# Side-chain choices for a nanobody against a putative Algoriphagus endonuclease

This site on a putative endonuclease from Algoriphagus poses a problem of mixed chemistry. Its strands and flanking helices expose hydrophobic side chains among acidic and neutral polar groups. A binder has to cover the former while compensating for any water it strips from the latter.

The target sequence, possibly one domain of the protein: MAALYVLFSEKLNKYYVGACTNLERRLYEHDIGHSKFTSTGIPWILVYQETFDDLQAAKRRESQIKKMKSRKYIEVLISSVQ

The starting binder, a 119-residue nanobody: QVQLQESGGGLVQAGGSLRLSCAASGSTFRIIATGWYRQAPGKEREFVAAILINGETIYRDSVKGRFTISRDNAKNTVYLQMNSLKPEDTAVYYCAAFLKEEGEFRFYWGQGTQVTVSS

Predicted complex (target, then binder):
């Protein structure tokens, strides 16, 4: 099991898109500043997730989303019901 | 503008239970994600639980099986049922909401409610 997830930082007014095999552990790592890309935006809040059978699928989804380079796209995604 | 109001905190002995509520009120809005975060003195605010637009729930590992997040969409209210409380659960608990308000995505924190678990 793996997840594609989206976080929001009020401090930075930015989204972060990631993929992982253990979302609960990954959220903890973000909270304590062990991720270079998110350490300046703590606290981050979880706003979206999709689950996948394996990490490769979650990472393909992550790449799709990041390639859009669009805040609007992320906002449409996170407000839709799956 | 939206306001979040937490309630249900207090002092409880270890092993006890509390139910926190977070009510969202204000202008027309749609809630995208809500969650509970907590902060103990001298520590960073940390994730506790979240409920997403599709109803999916996510928990911090240390609270799984003890805490339950739920929501009542008709009342725009999110709950955190906290069972088997431990002294390490002592913190100020904050409700967080990410929502769409008049075409704009906005984020709000509540003011916080103190939870104190005595041994």
């Amino acid at each position: 099991m793996a997840a594609l997830y989206v976080l929001f930082s009020e401090k930075l007014n930015k989204y972060y898109v990631g993929a992982c095999t253990n979302l609960e552990r990954r959220l903890y790592e973000h909270d304590i500043g062990h991720s270079k890309f998110t350490s300046t935006g703590i606290p981050w809040i979880l706003v979206y997730q999709e689950t996948f059978d394996d990490l490769q699928a979650a990472k393909r989804r992550e790449s799709q989303i990041k390639k859009m380079k669009s805040r609007k796209y992320i906002e449409v995604l996170i407000s839709s019901v799956q | 503008q939206v306001q979040l109001q937490e309630s249900g905190g207090g002092l409880v002995q270890a092993g006890g239970s509390l139910r926190l509520s977070c009510a969202a009120s204000g202008s027309t809005f749609r809630i995208i994600a809500t969650g509970w975060y907590r902060q103990a003195p001298g520590k960073e605010r940390e994730f506790v639980a979240a409920i997403l637009i599709n109803g999916e729930t996510i928990y911090r590992d240390s609270v799984k099986g003890r805490f339950t997040i739920s929501r009542d969409n008709a009342k725009n209210t999110v709950y955190l049922q906290m069972n088997s409380l431990k002294p390490e659960d002592t913190a100020v608990y904050y409700c967080a909401a990410f929502l769409k308000e008049e075409g704009e995505f906005r984020f709000y924190w509540g003011q916080g409610t103190q939870v104190t678990v005595s041994s």

All structures and changes in binding described here are computed, not measured. Numbering runs sequentially along each chain and follows no antibody scheme. Each mutant is compared with the parent sequence, the best design up to that point, and its mutations are carried forward only where stated.

## 1. Phe105→Lys

Binder Phe105, in CDR3, lies against Glu75, Ile78 and Ser79 on a target helix. Lysine here is predicted to diminish binding. The mutant has no reliable pose, so the cause is uncertain, but a positive charge offered to target Glu75 apparently does not make up for the lost ring.

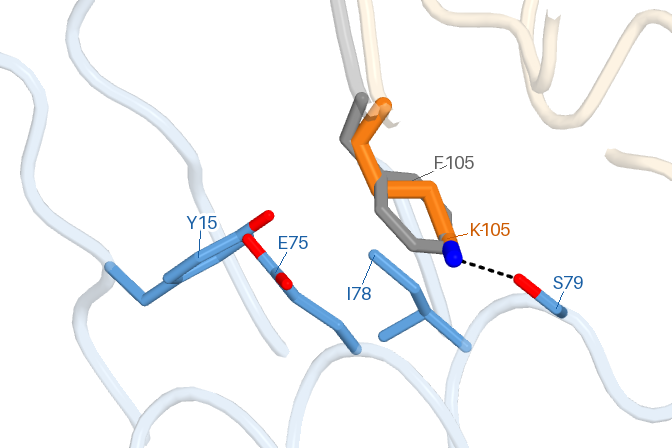
Phe105→Lys is shown with the old side chain in gray, the new one in orange, and target Tyr15, Glu75, Ile78 and Ser79 in blue. In every panel, a dashed line is a polar contact in that particular model; the text goes by what most predictions agree on, which may be fewer bonds.

## 2. Arg30→Tyr + Leu52→Trp + Ile53→Val

In CDR1, Arg30 hydrogen-bonds to the backbone of target Ser79. In CDR2, Leu52 covers target Val47, Tyr48 and Gln49, while Ile53 meets target Ser79 and Val81. The combination underperforms in silico. Tryptophan may be too bulky against the strand, but no dependable pose emerges and no single mutation can be blamed.

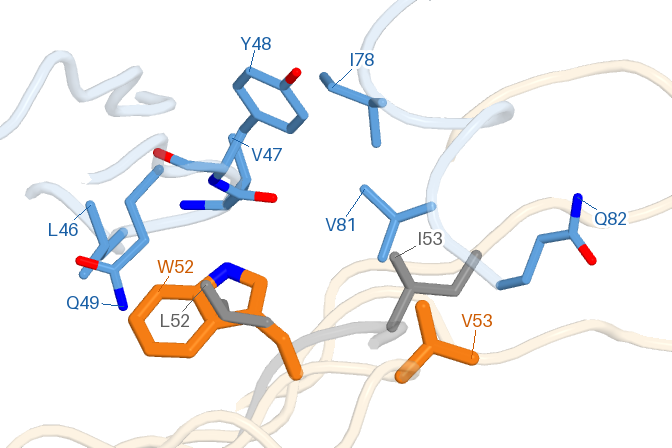
Leu52→Trp and Ile53→Val are shown with target Val47, Tyr48, Gln49 and Val81.

## 3. Ile53→Asn

Binder Ile53 rests on target Ser79 and Val81, where a helix gives way to the chain's tail. Predicted binding is essentially unchanged with asparagine. The new side chain only grazes target Ser80 and Val81, which suggests that hydrophobic packing at this edge contributes little.

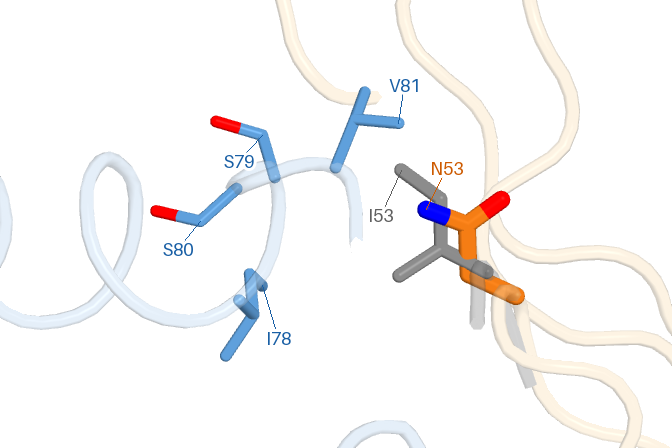
Ile53→Asn is shown beside target Ser79, Ser80 and Val81.

## 4. Leu52→Thr

Binder Leu52 spans the target strand from Val47 to Gln49. The threonine mutant is computed to be about level with the parent sequence. Threonine hardly reaches the strand, and binder Glu56 loses its hydrogen bond to target Gln49. Gains elsewhere may compensate: binder Asn54 bonds to the backbone of target Gln82, and binder Ile58 touches target Glu24.

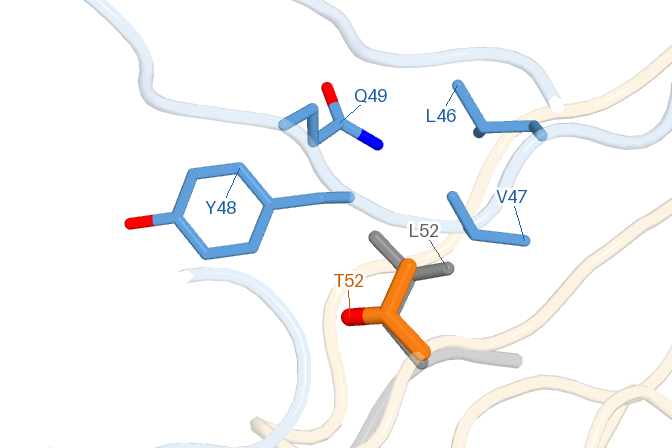
Leu52→Thr appears with target Val47, Tyr48 and Gln49.

## 5. Phe107→Glu

Phe107 of CDR3 contacts target Phe8, Glu10 and Ile45. Glutamate is predicted to destabilize the complex severely, and the mutant cannot be placed with confidence. It probably pays twice, by giving up aromatic packing on a hydrophobic patch and by bringing a negative charge near target Glu10.

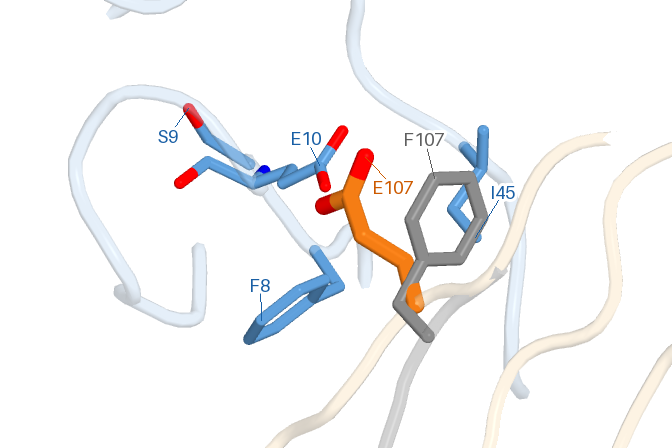
Phe107→Glu is laid onto the parent's pose beside target Phe8, Glu10 and Ile45.

## 6. Arg30→Leu

Binder Arg30 makes a hydrogen bond to the backbone of target Ser79. Exchanging it for leucine is roughly neutral in silico. Leucine merely brushes that serine, so the bond seems dispensable, perhaps because water can replace it at little cost.

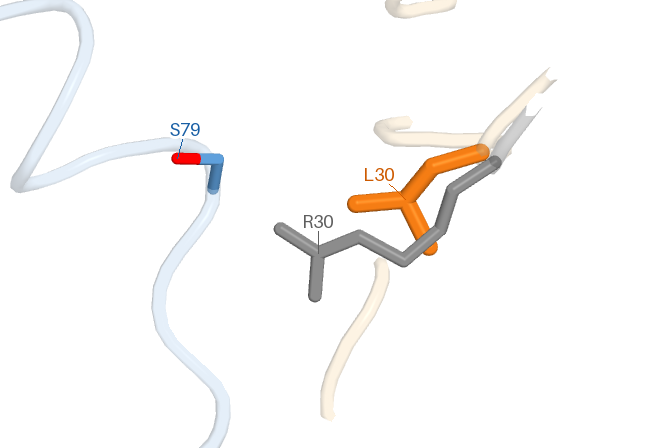
Arg30→Leu is shown next to target Ser79.

## 7. Ile58→Asn

Ile58 of CDR2 sits against target Leu23, Leu46 and Gln49. Asparagine is predicted to boost binding greatly, and this mutant becomes the parent sequence.

Asn58 hydrogen-bonds to target Gln49 and lies against target Glu24 and Leu27. The backbone of binder Tyr59 now bonds to target Glu24, while binder Arg30 and Tyr37 bond to the target backbone at Val81 and Trp44, respectively. Binder Ile32 and Tyr37 lose some packing. A small amide probably suits this partly polar junction of helix and strand because it can both fit the space and pair with the glutamine.

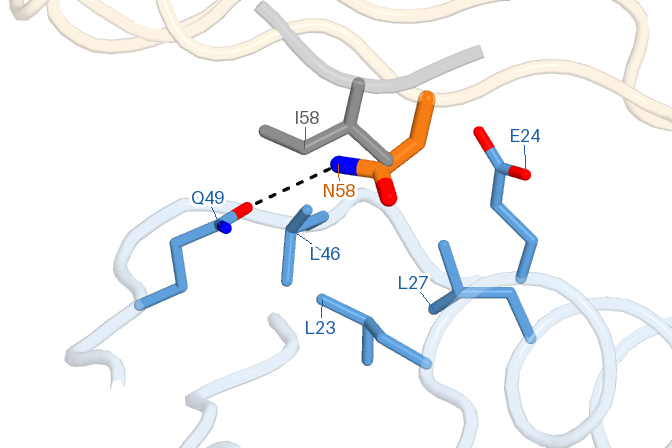
Ile58→Asn is shown among target Leu23, Glu24, Leu27, Leu46 and Gln49.

## 8. Gly35→Arg + Leu52→Met + Phe105→Met

Gly35 of CDR1 scarcely reaches target Ile45, binder Leu52 covers target Leu46 through Gln49, and binder Phe105 meets target Glu75 and Ile78. Together the mutations are computed to be highly unfavorable.

Arg35 contacts target Ile45 and bonds to the backbone of target Leu46, while each methionine keeps only part of its predecessor's packing. The pose moves, and binder Arg30, Tyr37 and Phe47 lose hydrogen bonds. Arginine may wedge the surfaces apart, though its effect is not isolated.

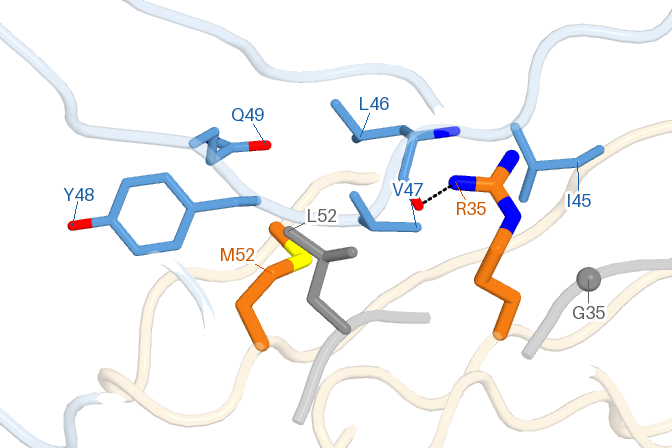
Leu52→Met and Gly35→Arg are shown along target Ile45 through Gln49.

## 9. Ile32→Tyr + Phe98→Trp + Phe105→Asn

Ile32 of CDR1 only skims target Val47 and Ile78. In CDR3, Phe98 sits among target Phe8, Tyr15, Ile45, Val47 and Ile78, and Phe105 touches target Glu75 and Ile78. This mutant outperforms the parent sequence in silico, and all three mutations are carried forward.

Tyr32 lies on target Ile78 and Ser79. Trp98 keeps target Phe8, Val47 and Ile78, extends to Glu75 and Ser79, and hydrogen-bonds to Tyr15. Asn105 bonds to target Glu75. Binder Arg30 loses its bonds to the target backbone, a cost the new contacts seem to outweigh. This mutant alone cannot apportion the credit.

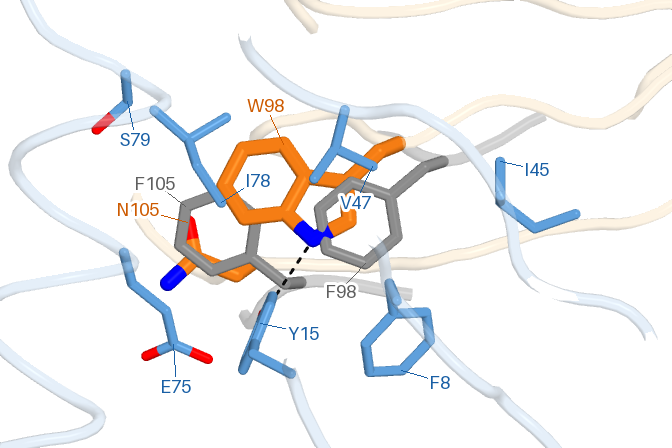
Phe98→Trp and Phe105→Asn appear with target Phe8, Tyr15, Val47, Glu75 and Ile78.

## 10. Trp98→Phe

Binder Trp98 bridges the target's strands and helix and bonds to target Tyr15. Returning to phenylalanine is predicted to diminish binding sharply. The smaller ring still touches target Phe8, Tyr15, Val47 and Ile78, but loses the hydrogen bond and the reach to Glu75 and Ser79. Both the size of the indole and its NH probably matter.

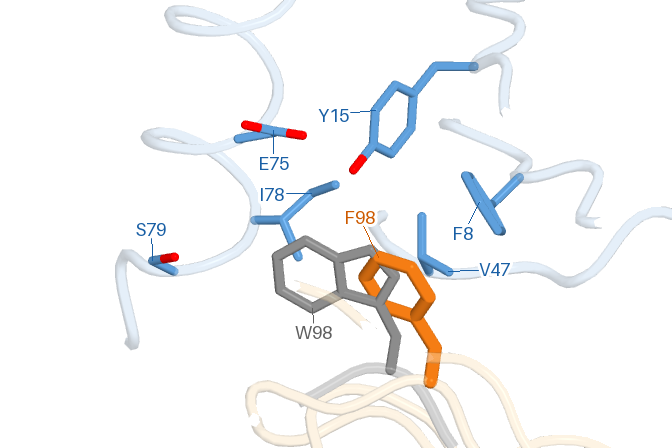
Trp98→Phe is shown among target Phe8, Tyr15, Val47, Glu75 and Ile78.

## 11. Asn105→Phe

Binder Asn105 touches and hydrogen-bonds to target Glu75. With phenylalanine restored, the design underperforms by a wide margin in silico. The ring contacts target Glu75 and Ile78 without that bond, and binder Trp98 loses its own bond to target Tyr15. Asparagine may both satisfy the carboxylate and leave the tryptophan room to settle.

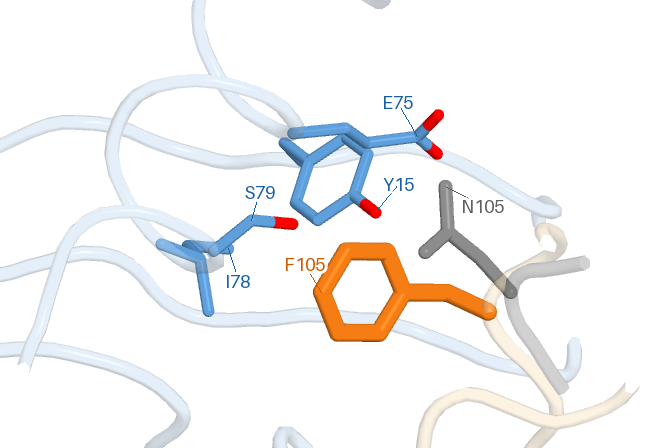
Asn105→Phe is shown near target Tyr15, Glu75 and Ile78.

## 12. Ala33→Val

Ala33 of CDR1 rests on target Val47. Valine is computed to be strongly unfavorable. It reaches no new partner, while binder Leu52 loses target Val47, binder Glu56 loses target Gln49, and binder Tyr59 loses its bond to target Glu24. The branched side chain likely props CDR2 away from the surface.

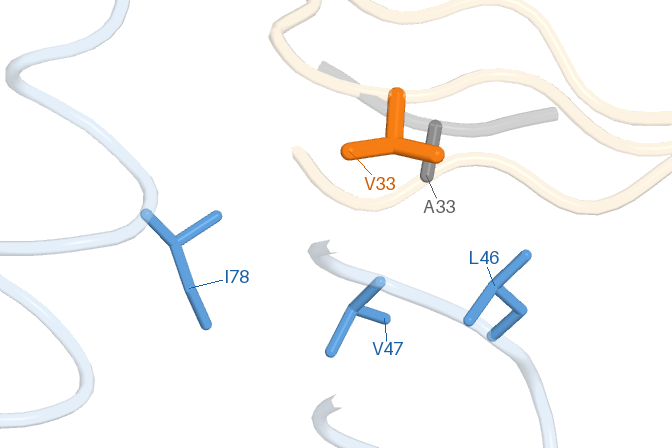
Ala33→Val appears with target Leu46, Val47 and Ile78.

## 13. Trp98→Met

Besides bonding to target Tyr15, binder Trp98 contacts target Phe8, Val47, Glu75, Ile78 and Ser79. Methionine is predicted to destabilize the complex markedly. It touches only target Phe8, Tyr15 and Val47, giving up the helix and the hydrogen bond. As with phenylalanine, hydrophobicity alone appears insufficient.

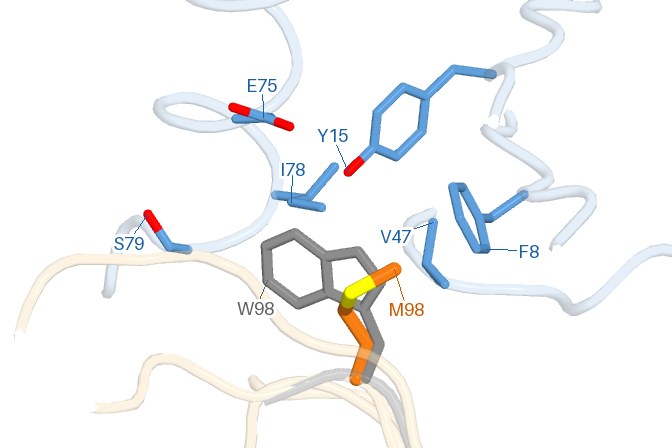
Trp98→Met is shown with target Phe8, Tyr15, Val47, Glu75 and Ile78.

## 14. Ala33→Met

The methyl group of binder Ala33 meets target Val47. A large loss of predicted binding follows the change to methionine. Met33 adds a contact with target Ile45, but binder Trp98 loses target Glu75 and binder Arg45 loses target Pro43. Since branched and flexible replacements both fare poorly, space is the likely constraint.

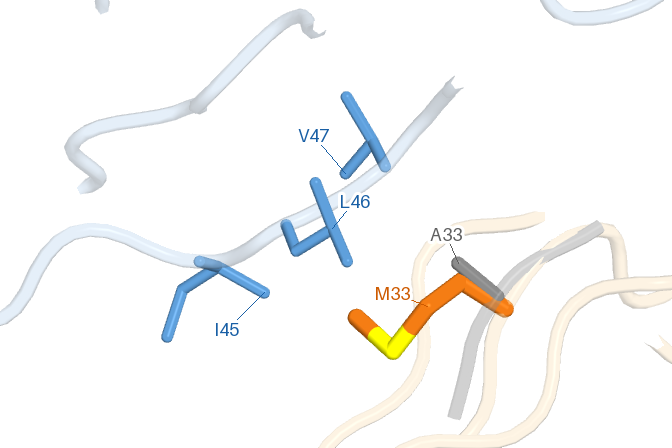
Ala33→Met is shown beside target Ile45, Leu46 and Val47.

## 15. Tyr59→His

Tyr59 of CDR2 bonds through its backbone to target Glu24. Histidine makes no appreciable difference in silico. The bond persists, as expected for a main-chain interaction, which probably explains the tolerance. Added packing elsewhere may be offset by binder Asp61 approaching the like-charged target Glu24.

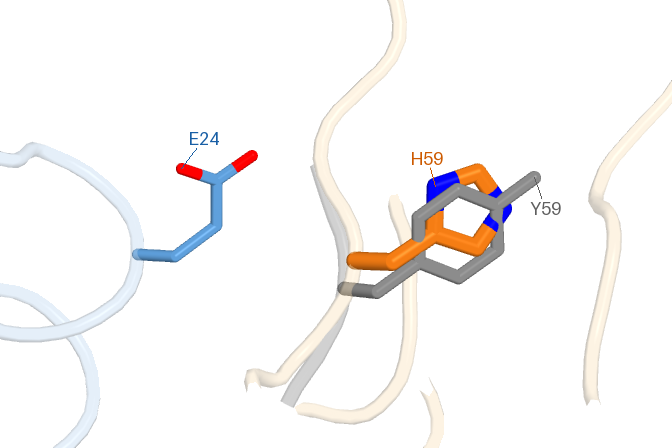
Tyr59→His appears next to target Glu24.

## 16. Tyr32→Asn

Binder Tyr32 covers target Ile78 and Ser79. Asparagine is predicted to diminish binding substantially. It hydrogen-bonds to target Ser79 but leaves Ile78, and binder Lys100 and Asn58 each lose some packing. A polar contact seems a poor substitute for a broad ring over this hydrophobic part of the helix.

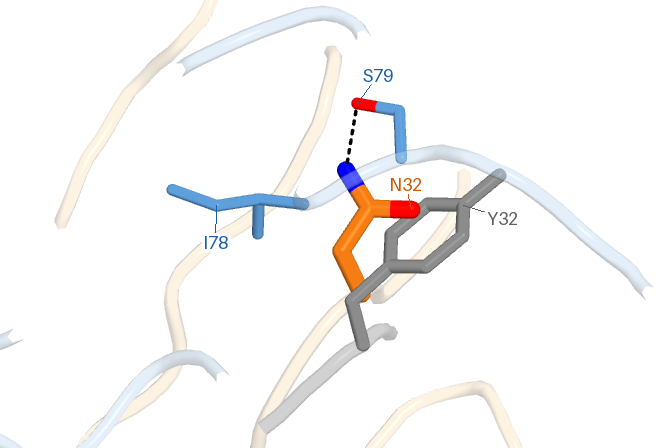
Tyr32→Asn is shown with target Ile78 and Ser79.

## 17. Ala33→Tyr + Asn58→His + Asn105→His

Binder Ala33 touches target Val47, while binder Asn58 and Asn105 bond to target Gln49 and Glu75, respectively. The mutant underperforms badly in silico and yields no trustworthy pose. Crowding at position 33 would agree with the valine and methionine results, but either histidine could also contribute.

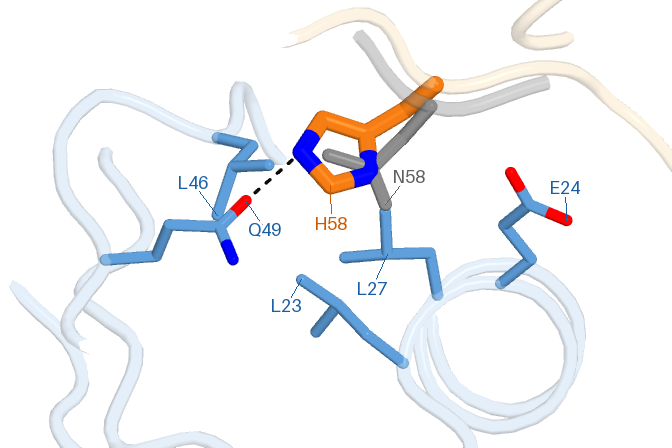
Asn58→His is shown among target Leu23, Glu24, Leu27, Leu46 and Gln49.

## 18. Glu56→Pro

Glu56 of CDR2 leans on target Gln49, with no hydrogen bond in this parent sequence. Proline is predicted to stabilize the complex and is carried forward. It keeps the same contact, and binder Ala50 now meets target Leu46. These contacts explain little; proline may stiffen the loop, or removing a charge may help near an acidic surface.

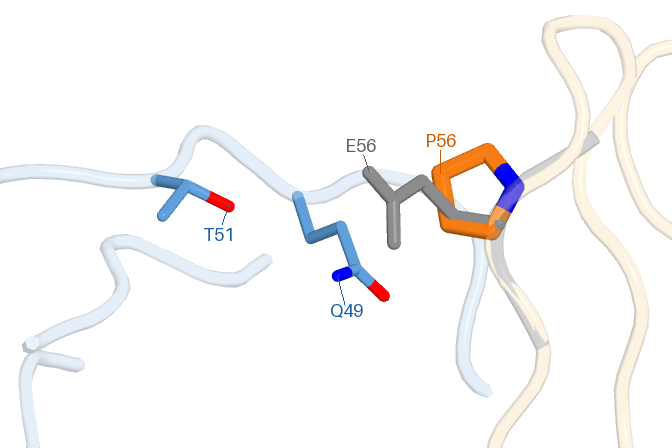
Glu56→Pro appears with target Gln49 and Thr51.

## 19. Asn105→Phe

With Pro56 in place, binder Asn105 still bonds to target Glu75. Phenylalanine is again computed to be unfavorable, though less so than before. It contacts target Glu75 and Ile78 without the hydrogen bond, and binder Tyr32 loses a bond to the backbone of target Ser79. Both backgrounds thus point to a preference for a small polar side chain.

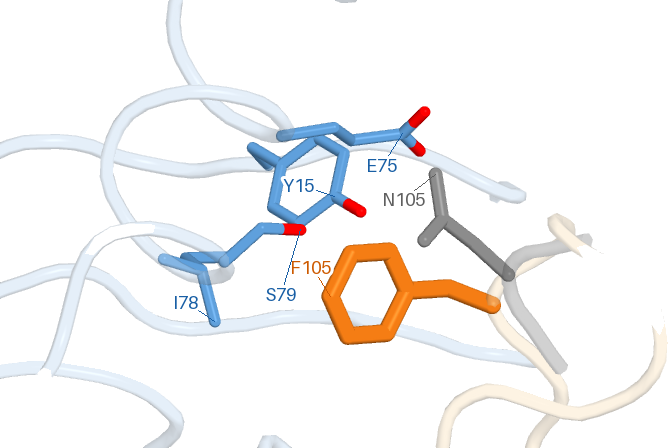
Asn105→Phe is shown beside target Tyr15, Glu75, Ile78 and Ser79.

## The best design and what the target wants

The best design carries Ile32→Tyr + Glu56→Pro + Ile58→Asn + Phe98→Trp + Phe105→Asn. It far outperforms the start in silico, and its interface is modelled with confidence.

Its sequence: QVQLQESGGGLVQAGGSLRLSCAASGSTFRIYATGWYRQAPGKEREFVAAILINGPTNYRDSVKGRFTISRDNAKNTVYLQMNSLKPEDTAVYYCAAWLKEEGENRFYWGQGTQVTVSS

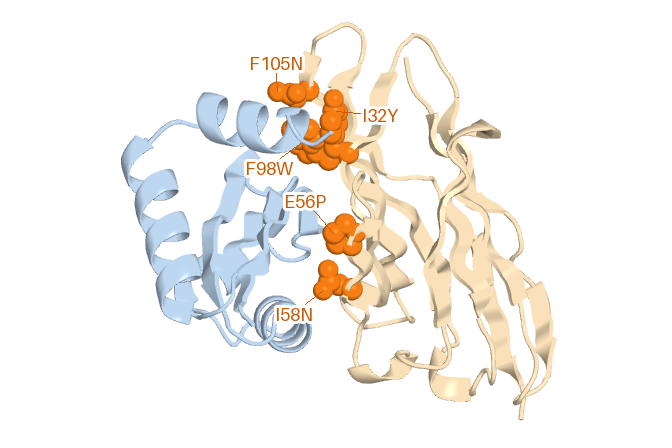
The whole complex is shown with the target in pale blue, the binder in pale orange, and side chains that differ from the start as orange spheres.

The predictions favor aromatic cover for the target's hydrophobic face. Binder Trp98 spans target Phe8, Val47 and Ile78 while bonding to Tyr15. Binder Phe107 covers target Phe8 and Ile45, and binder Tyr32 lies over target Ile78 and Ser79, although its advantage over isoleucine is never tested alone.

Around that core, the models prefer small neutral amides with defined partners: binder Asn58 for target Gln49, and binder Asn105 for target Glu75. They also favor alanine at binder position 33 and proline at 56. Binder positions 30, 52, 53 and 59 tolerate the single mutations tried. The framework adds untested contacts, including Phe47 on target Leu27, Tyr37 and Trp109 on target Ile45, and salt bridges from Arg60 and Lys64 to target Asp31 and Glu24, respectively.

In the binder, the predictions argue against extra bulk at 33, smaller side chains at 98, asparagine at 32, an acid at 107, and lysine or phenylalanine at 105.